# Editing a nanobody against phosphoglycerate mutase

The target was 2,3-diphosphoglycerate-dependent phosphoglycerate mutase from Sphingomonadaceae.

Target sequence: MIDMNDTEQHLKARERWPSVLWLIRHGQSAGNVARDMAMAAGDLRIALDHRDVDVPLSGLGREQARALGHWFASGEEGGRPEIVLASPYARAVQTAELFREAGGCSPALRICVDERLREKEFGILDGLTTLGIREFQPEQADFRKVLGKFYHRPPGGESWVDVIFRLRALLDTVSLHYAGKRVMIVAHQVVVLCLRYIIEHMTEADILAIDREGDIANCAITQYRLERGGPGDGELVLERFNVVAPMIREGTPATREPDQMVAARG

Starting nanobody, numbered sequentially along the chain: QVQLQESGGGLVQPGGSLRLSCAASGSISSFIDMGWYRQPPGKQREWVATIFNFGAIEYADSVKGRFAISRDNAKNTVYLQMNDLKPEDTAVYYCNAMRSFRESWGQGTQVTVSS

Computed backbone of the complex, before any changes:
């Protein structure tokens, strides 16, 4: 009788990751426009009469989402997503829906809302400009200087560490259910950055350096591809970051928040 | 269910002007934004301009400096003043509004710029 190597098959690595992972920042929102207006005017508060979760895409943001859809439909990405995960925030859901409509995606494509993809909560700093924070919440501004952007947690809000914590749980879910699939995530700037931190095994200094280089454009593509090798699970490797080619090709304006004029919300 | 009705389209010579109107069947103050899109012959619809209920205005680069969007809350109407019109501005122009995650569209009005 030959002693078969069933035990040896248990030692082999198992694929656990999507074959492709696209991270998409939502299209321009009414909130992005209102914040830029308030900052330019030197206002202390952002004049927007909606809960942040309910703030929709702007007209331009809707066109950016459609341009993204057209880009995928043309075959430029080498395939369409089989799964879309979206933040529950209106602007992210709308981006995903308009992408699906314009993109001619698989008839089986579902948009799955996941609360772990929500924007970083700003707590008592919500709705304040940089000037408003200094005027109304000076102790929080001081704490942020001491603790840094990564660790500071405003009352009622989140630190980057809190966001990373919930995104590790999200990635565990992805690894359990979507191995080998083409997955798209539609979310927010801080969520994209925190996912990079996790996937690429970064330090605090690494991700804050990337954050200082510039904002992620609305509807920009960040893409990972699974690379297999050796006995491990394989790893997601970053292929592109912050790509605006869909908007450029269609002649749709690309937008992003200014580095120096916007409160560092994350 | 708010209905939008465009008017003011027509034929105009290059360098001319037109003013489009978009009348809403209800209060426009409840929309976070209203705006204009256009569909040139044989091309996809493209965004032109947006006006927000908090006062900000945005324009596509191709029309910036030539077009002006405005609104009149008392008349529930949004306007697009189009100056220095060019043949490439020829399109069907659509009014659009956003409320509670729902877009509303008008039926469109034809603008033709031709000598």
């Amino acid at each position: 009788m030959i002693d078969m190597n069933d035990t040896e098959q248990h030692l082999k690595a198992r694929e656990r990751w999507p074959s492709v992972l696209w991270l998409i920042r939502h299209g321009q929102s009414a909130g992005n426009v209102a914040r830029d207006m308030a900052m330019a005017a030197g206002d202390l508060r952002i004049a927007l009469d909606h809960r942040d979760v309910d703030v929709p895409l702007s007209g331009l943001g809707r066109e950016q989402a459609r341009a993204l859809g057209h880009w995928f439909a043309s075959g430029e990405e080498g395939g369409r997503p089989e799964i879309v995960l979206a933040s529950p925030y209106a602007r992210a859901v709308q981006t995903a829906e308009l992408f699906r409509e314009a993109g001619g995606c698989s008839p089986a494509l579902r948009i799955c809302v996941d609360e772990r993809l929500r924007e970083k909560e700003f707590g008592i700093l919500d709705g304040l400009t940089t000037l408003g924070i200094r005027e109304f919440q000076p102790e929080q501004a001081d704490f942020r200087k001491v603790l840094g952007k990564f660790y500071h947690r405003p009352p009622g809000g989140e630190s980057w560490v809190d966001v990373i914590f919930r995104l590790r749980a999200l990635l565990d879910t992805v690894s359990l259910h979507y191995a080998g699939k083409r997955v798209m995530i539609v979310a927010h700037q801080v969520v994209v950055l925190c996912l990079r931190y996790i996937i690429e095994h970064m330090t605090e200094a690494d991700i804050l350096a990337i954050d200082r280089e510039g904002d992620i454009a609305n509807c920009a593509i960040t893409q990972y591809r699974l690379e297999r090798g050796g006995p491990g699970d394989g790893e997601l490797v970053l292929e592109r970051f912050n790509v605006v080619a869909p908007m450029i090709r269609e002649g749709t304006p690309a937008t992003r928040e200014p580095d120096q004029m916007v409160a560092a919300r994350g | 269910q708010v209905q939008l009705q465009e008017s003011g389209g027509g034929l105009v010579q290059p360098g001319g002007s037109l003013r489009l109107s978009c009348a809403a069947s209800g209060s426009i103050s409840s929309f976070i934004d209203m705006g204009w899109y256009r569909q040139p012959p044989g091309k996809q619809r493209e965004w032109v301009a947006t006006i927000f209920n908090f006062g900000a205005i945005e324009y596509a680069d191709s029309v910036k400096g030539r077009f002006a969007i405005s609104r009149d809350n008392a008349k529930n109407t949004v306007y697009l003043q189009m100056n220095d019109l060019k043949p490439e501005d020829t399109a069907v122009y659509y009014c659009n509004a956003m409320r509670s995650f729902r877009e509303s569209w008008g039926q469109g009005t034809q603008v033709t710029v031709s000598s």

None of these binders was made or tested, and all structures and binding effects were computed.

## CDR2 and CDR3

Round 1 tried Phe52Asp in the binder's CDR2, where the ring had packed on target Ala30, Val33 and Ser58. The predicted binding verdict was strongly unfavorable, and the starting design remained the reference. No reliable pose emerged, probably because a short, charged side chain could not cover this largely nonpolar patch.

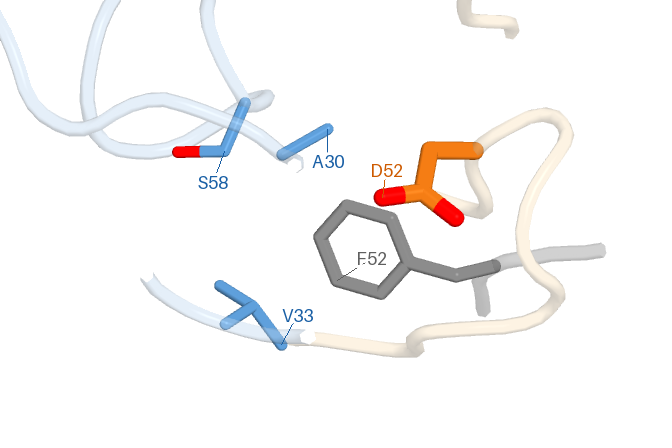
Phe52Asp near target Ala30, Val33 and Ser58, with the old side chain gray, the new one orange and target residues blue. Dashes in these pictures mark polar contacts in a single prediction; a bond that most other predictions lack is treated as absent in the text.

Round 2 paired Ser100Ala with Phe101Arg in CDR3. The serine had made no steady contact, and the phenylalanine had rested on target Ala90. With both edits, the binder was predicted to grip better and became the reference. Ala100 packed on target Asp54. Arg101 retained the target's Ala90 contact, formed a salt bridge with its Asp54 and hydrogen-bonded to its Val53 backbone. Charge pairing plausibly helped, though neither edit was isolated.

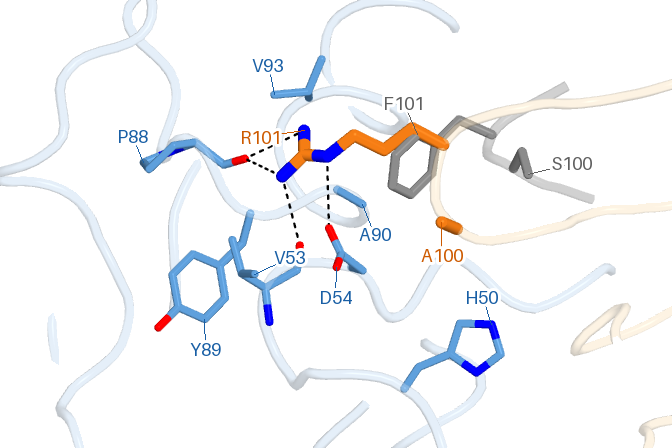
Ser100Ala and Phe101Arg near target Val53, Asp54 and Ala90.

Round 3 combined Phe54Ile and Glu58Asp in CDR2. Phe54 had packed on the target's helical Val33, Ala34 and Met37 and its loop residue Leu48; Glu58 had only grazed target Gln28, Val33, Ser58 and Leu60. The pair was annotated as probably a far worse binder. With no dependable pose, the loss could not be assigned to either shortened side chain.

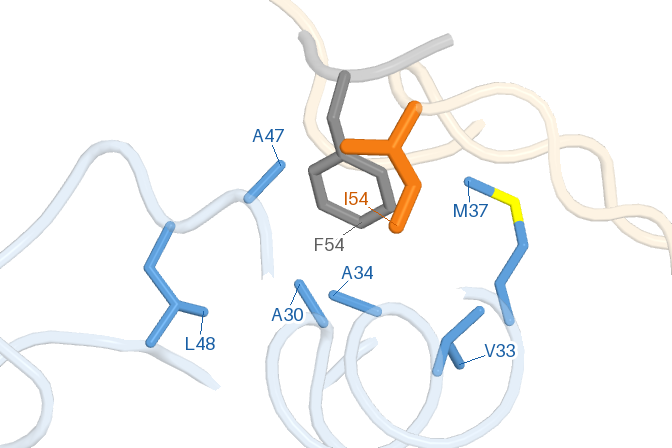
Phe54Ile near target Val33, Ala34, Met37 and Leu48.

Round 4 tried Phe54Val, removing the same ring, with Ala100Tyr, replacing the methyl against target Asp54. The computed binding outcome, relative to the reference, was a large loss. The complex could not be placed confidently. Valine may have been too small, tyrosine too bulky, or both.

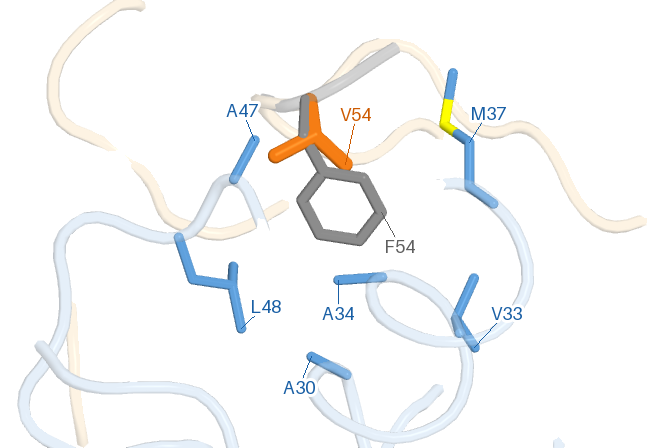
Phe54Val, laid onto the earlier pose, near target Val33, Ala34, Met37 and Leu48.

Round 5 joined Phe54Leu, again at the target's helix and loop, to Arg99Trp at a CDR3 position without steady contacts. Predicted recognition was far poorer than in the reference, and no credible pose formed. Leucine kept the hydrophobicity but perhaps lacked the ring's broad face; the tryptophan's share was unknown.

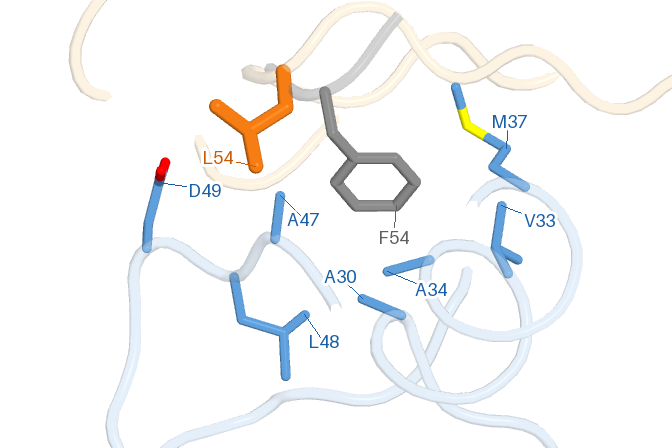
Phe54Leu near target Val33, Ala34, Met37 and Leu48.

Round 6 put Phe52Lys over target Ala30, Val33 and Ser58. The modelled verdict on binding was strongly unfavorable, with no trustworthy pose. Both charges had now fared badly here, suggesting that the patch needed nonpolar cover.

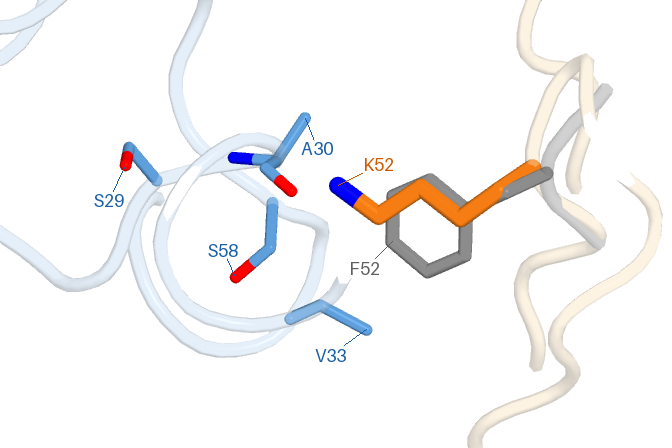
Phe52Lys, laid onto the earlier pose, near target Ala30, Val33 and Ser58.

## The CDRs along the target's loop and helix

Round 7 combined Asp33Gln in CDR1 with Ala100Leu. The aspartate had formed a salt bridge with target Arg62, and the alanine had touched target Asp54. This binder was expected to grip better and became the reference. Gln33 hydrogen-bonded to the target's Leu57 backbone, while Leu100 packed on target His50 and Asp54. These contacts apparently outweighed losing both the salt bridge and binder Asn96's hydrogen bond to target Arg62, though the credit could not be divided.

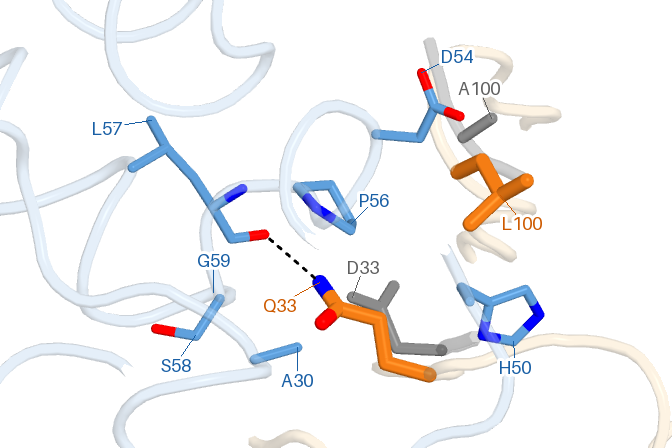
Asp33Gln and Ala100Leu near target His50, Asp54 and Leu57.

Round 8 tried Phe54Glu, where the ring now touched target Ala47 as well as Val33, Ala34, Met37 and Leu48. The annotation read: probably a much worse binder. No convincing pose remained, likely because these nonpolar residues offered a carboxylate nothing to pair with.

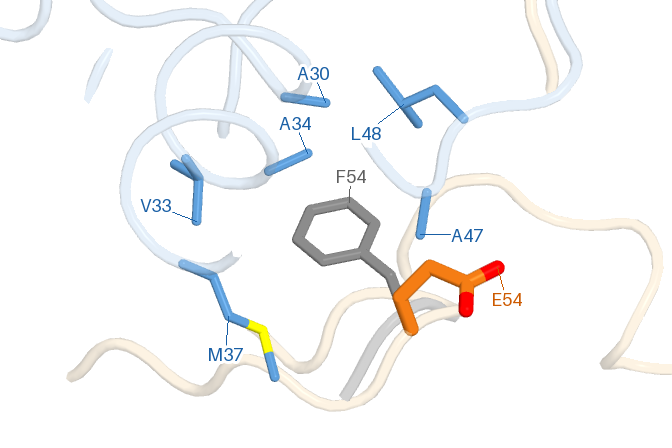
Phe54Glu, laid onto the earlier pose, near target Val33, Ala34, Met37, Ala47 and Leu48.

Round 9 made Leu100Ser, exchanging the side chain on target His50 and Asp54 for the original serine. Against the reference, the predicted binding outcome was a gain, and the edit was kept. Ser100 hydrogen-bonded to the target's Asp54 backbone and, through its own backbone, to target Gln94. Binder Arg99 gained a backbone hydrogen bond to target His50. Serine had lacked steady contacts at the start, so its value probably depended on the other retained edits.

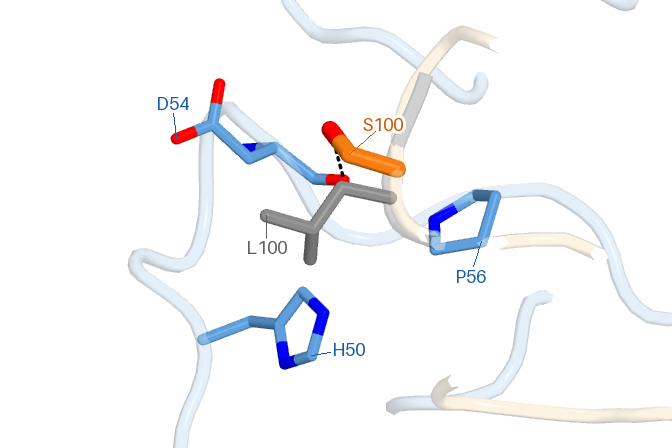
Leu100Ser near target His50, Asp54 and Pro56.

## CDR2 and the nonpolar patch

Round 10 tried Phe54Ile alone, replacing the ring that spanned target Val33, Ala34, Met37, Ala47 and Leu48. Modelled recognition was poorer than in the reference. Isoleucine packed only on target Ala34 and Met37, suggesting that reach and shape mattered as well as hydrophobicity.

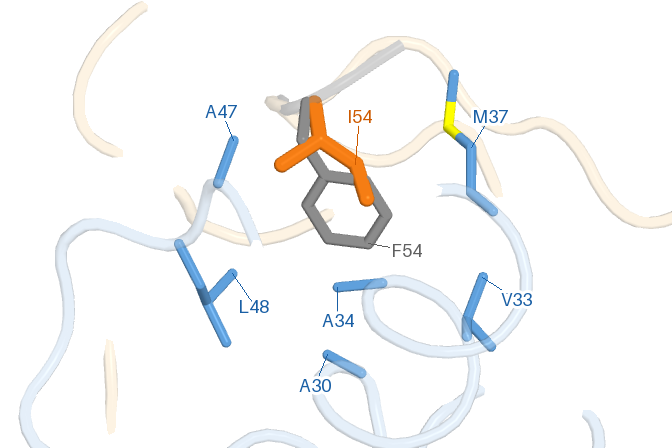
Phe54Ile near target Val33, Ala34, Met37, Ala47 and Leu48.

Round 11 made Gly55Ile, where the binder had brushed target Met37. The predicted binding verdict was unfavorable. Isoleucine still only skimmed that residue, and binder Phe54 lost target Met37 and Ala47. Framework Gln44 and Trp47 gained hydrogen bonds to target His70 and Glu63, respectively. Glycine's flexibility may have helped seat the neighboring ring.

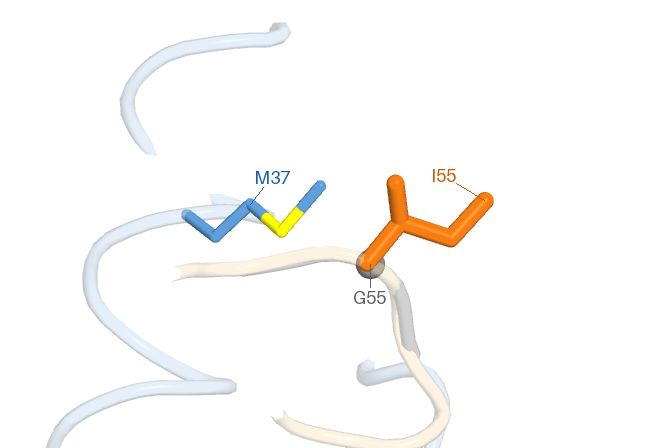
Gly55Ile beside target Met37.

Round 12 tried Phe52Ser at target Ala30, Val33 and Ser58. The binder was predicted to grip far worse. Serine made no steady contact, and binder Phe54 lost target Ala47. Binder Gln33 packed on target Ala30 but lost its bond to the target's Leu57 backbone. Since an uncharged replacement also fared badly, the missing ring was the likely common cause at position 52.

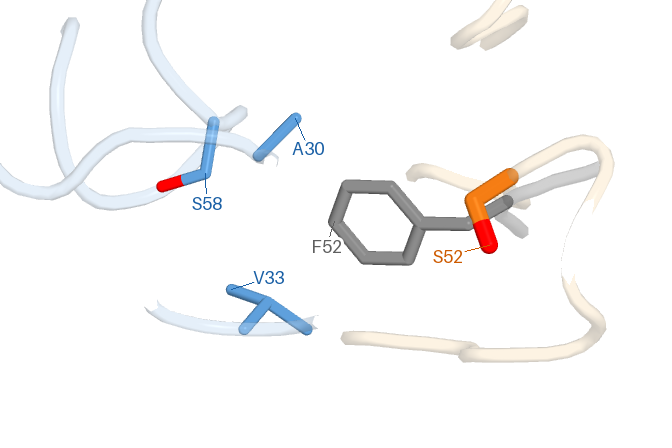
Phe52Ser near target Ala30, Val33 and Ser58.

Round 13 introduced Ala56Glu, where alanine had lightly touched target Val33 and Met37. It was annotated as probably a worse binder. Glutamate packed on both residues, but holding a charge against nonpolar surface may have cost more than the contact returned.

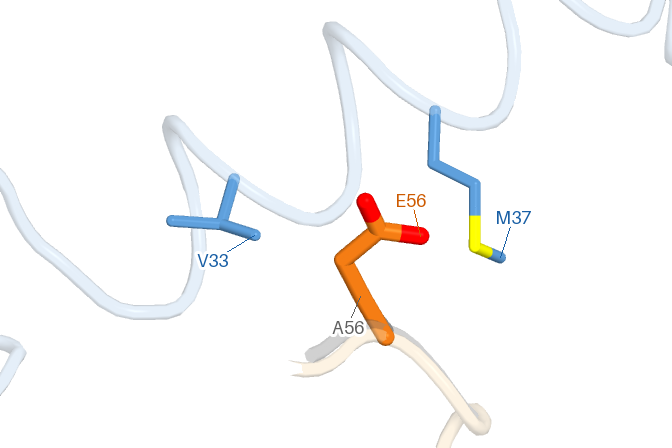
Ala56Glu near target Val33 and Met37.

## Paired edits across the CDRs

Round 14 combined Ile32Leu in CDR1 with Phe54Met. Ile32 had packed on target Ala30, Leu48, His50 and Pro56, and Phe54 had bridged the target's helix and loop. The computed outcome against the reference was a large loss of binding. Leu32 kept the same partners, while Met54 held only target Val33 and Ala34. That pointed to the lost ring, without clearing the leucine.

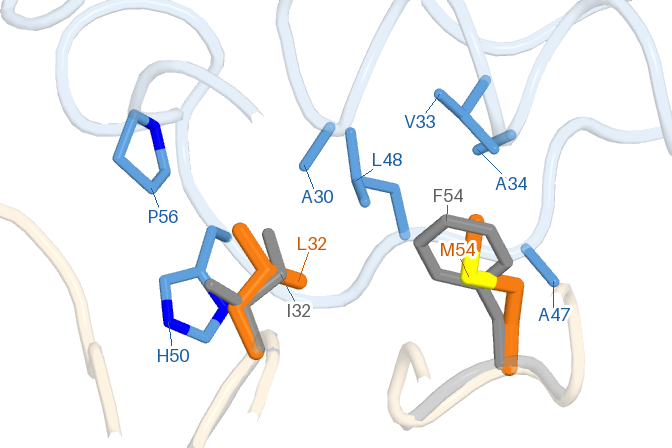
Ile32Leu and Phe54Met near target Ala30, Val33, Ala34, Leu48, His50 and Pro56.

Round 15 paired Ser100Tyr with Glu103Trp in CDR3. Serine had hydrogen-bonded to target Asp54 and Gln94, and glutamate had formed a salt bridge with target Arg62. Predicted recognition fell below that of the reference. Tyr100 only grazed target His50, Asp54 and Pro56, Trp103 packed on target Arg62, and binder Arg99 lost its bond to target His50. Aromatic bulk apparently could not replace the polar contacts.

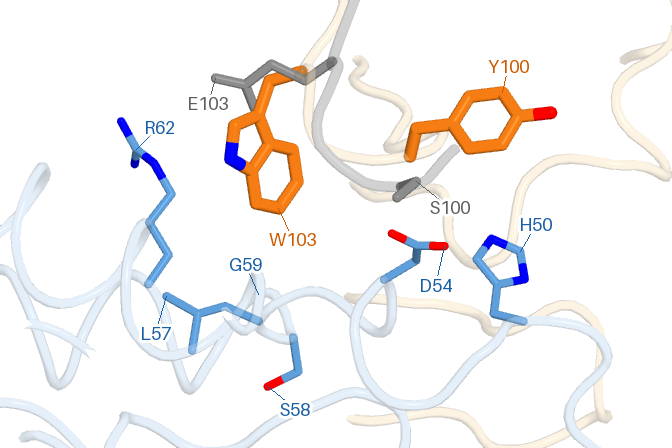
Ser100Tyr and Glu103Trp near target His50, Asp54 and Arg62.

Round 16 tried Ile32Leu with Ala56Pro. Isoleucine had sat among target Ala30, Leu48, His50 and Pro56, and alanine had skimmed target Val33 and Met37. The modelled binding verdict was unfavorable. The new proline packed on those last two residues, but Leu32 lost target Leu48 and binder Phe54 lost target Ala47. Either edit could have shifted the fit against the target's loop.

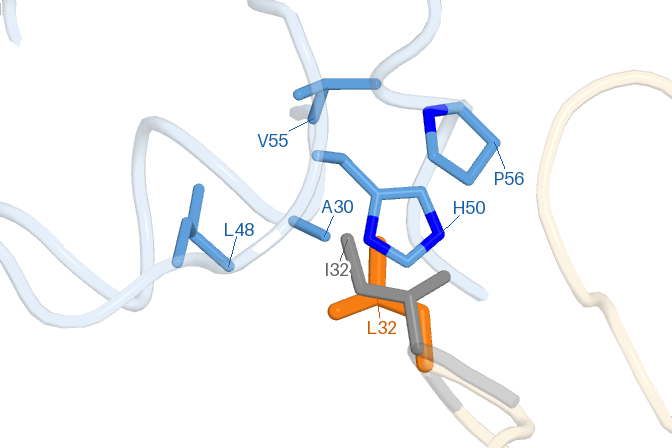
Ile32Leu near target Ala30, Leu48, His50 and Pro56.

Round 17 combined Gln33Glu and Arg101Phe. Glutamine had bonded to the target's Leu57 backbone; arginine had engaged the target's Asp54, Ala90 and the backbones of its Val53 and Pro88. This binder was expected to grip worse. Glu33 made only glancing contacts, Phe101 kept just target Ala90, and binder Arg99 and Ser100 lost their bonds to target His50 and Asp54. Binder Gln44, Trp47 and Asn53 gained hydrogen bonds elsewhere, but these apparently could not offset removing two hydrogen-bond donor side chains.

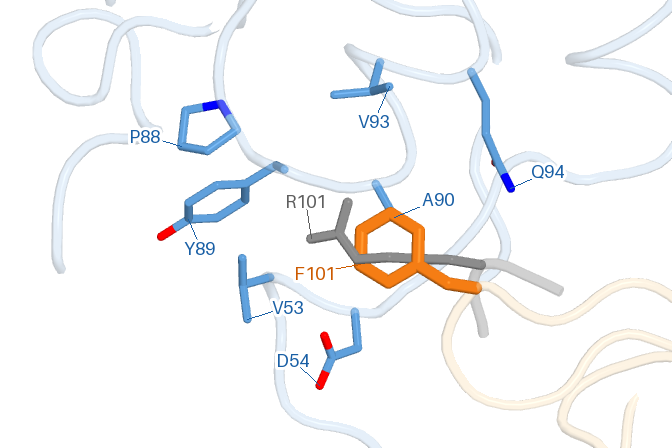
Arg101Phe near target Val53, Asp54, Pro88 and Ala90.

## What this target wants

The best design came from round 9 and differed from the start only by Asp33Gln and Phe101Arg. It had a confidently modelled interface and was predicted to bind far better than the starting nanobody.

Final sequence: QVQLQESGGGLVQPGGSLRLSCAASGSISSFIQMGWYRQPPGKQREWVATIFNFGAIEYADSVKGRFAISRDNAKNTVYLQMNDLKPEDTAVYYCNAMRSRRESWGQGTQVTVSS

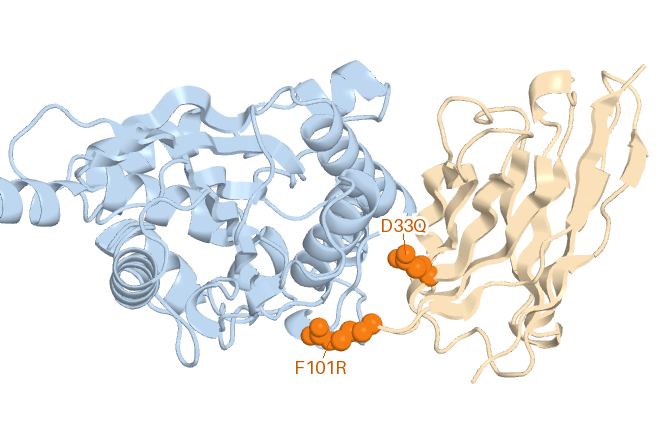
The final complex, with the target pale blue, the binder pale orange and side chains differing from the start as orange spheres.

The predictions favored phenylalanines at binder positions 52 and 54, covering the target's helix from Ala30 to Met37 and reaching its Ala47 and Leu48. Ile32 packed alongside, with small Gly55 and Ala56 preferred at the edge. Framework Trp47 also packed on target Gly59, Leu60 and Glu63, but was never varied.

Along the target's loops, the predictions favored polar partners: Gln33 for its Leu57 backbone, a small Ser100 for its Asp54 backbone, and a long, positive Arg101 for the Asp54 carboxylate and nearby backbone. Binder Glu103 paired with target Arg62. The evidence for positions 32, 33, 101 and 103 came only from paired edits.

The predictions argued against replacing either CDR2 ring with charged, small or aliphatic residues, enlarging positions 55 and 56, or trading CDR3's hydrogen bonds and salt bridges for aromatic bulk.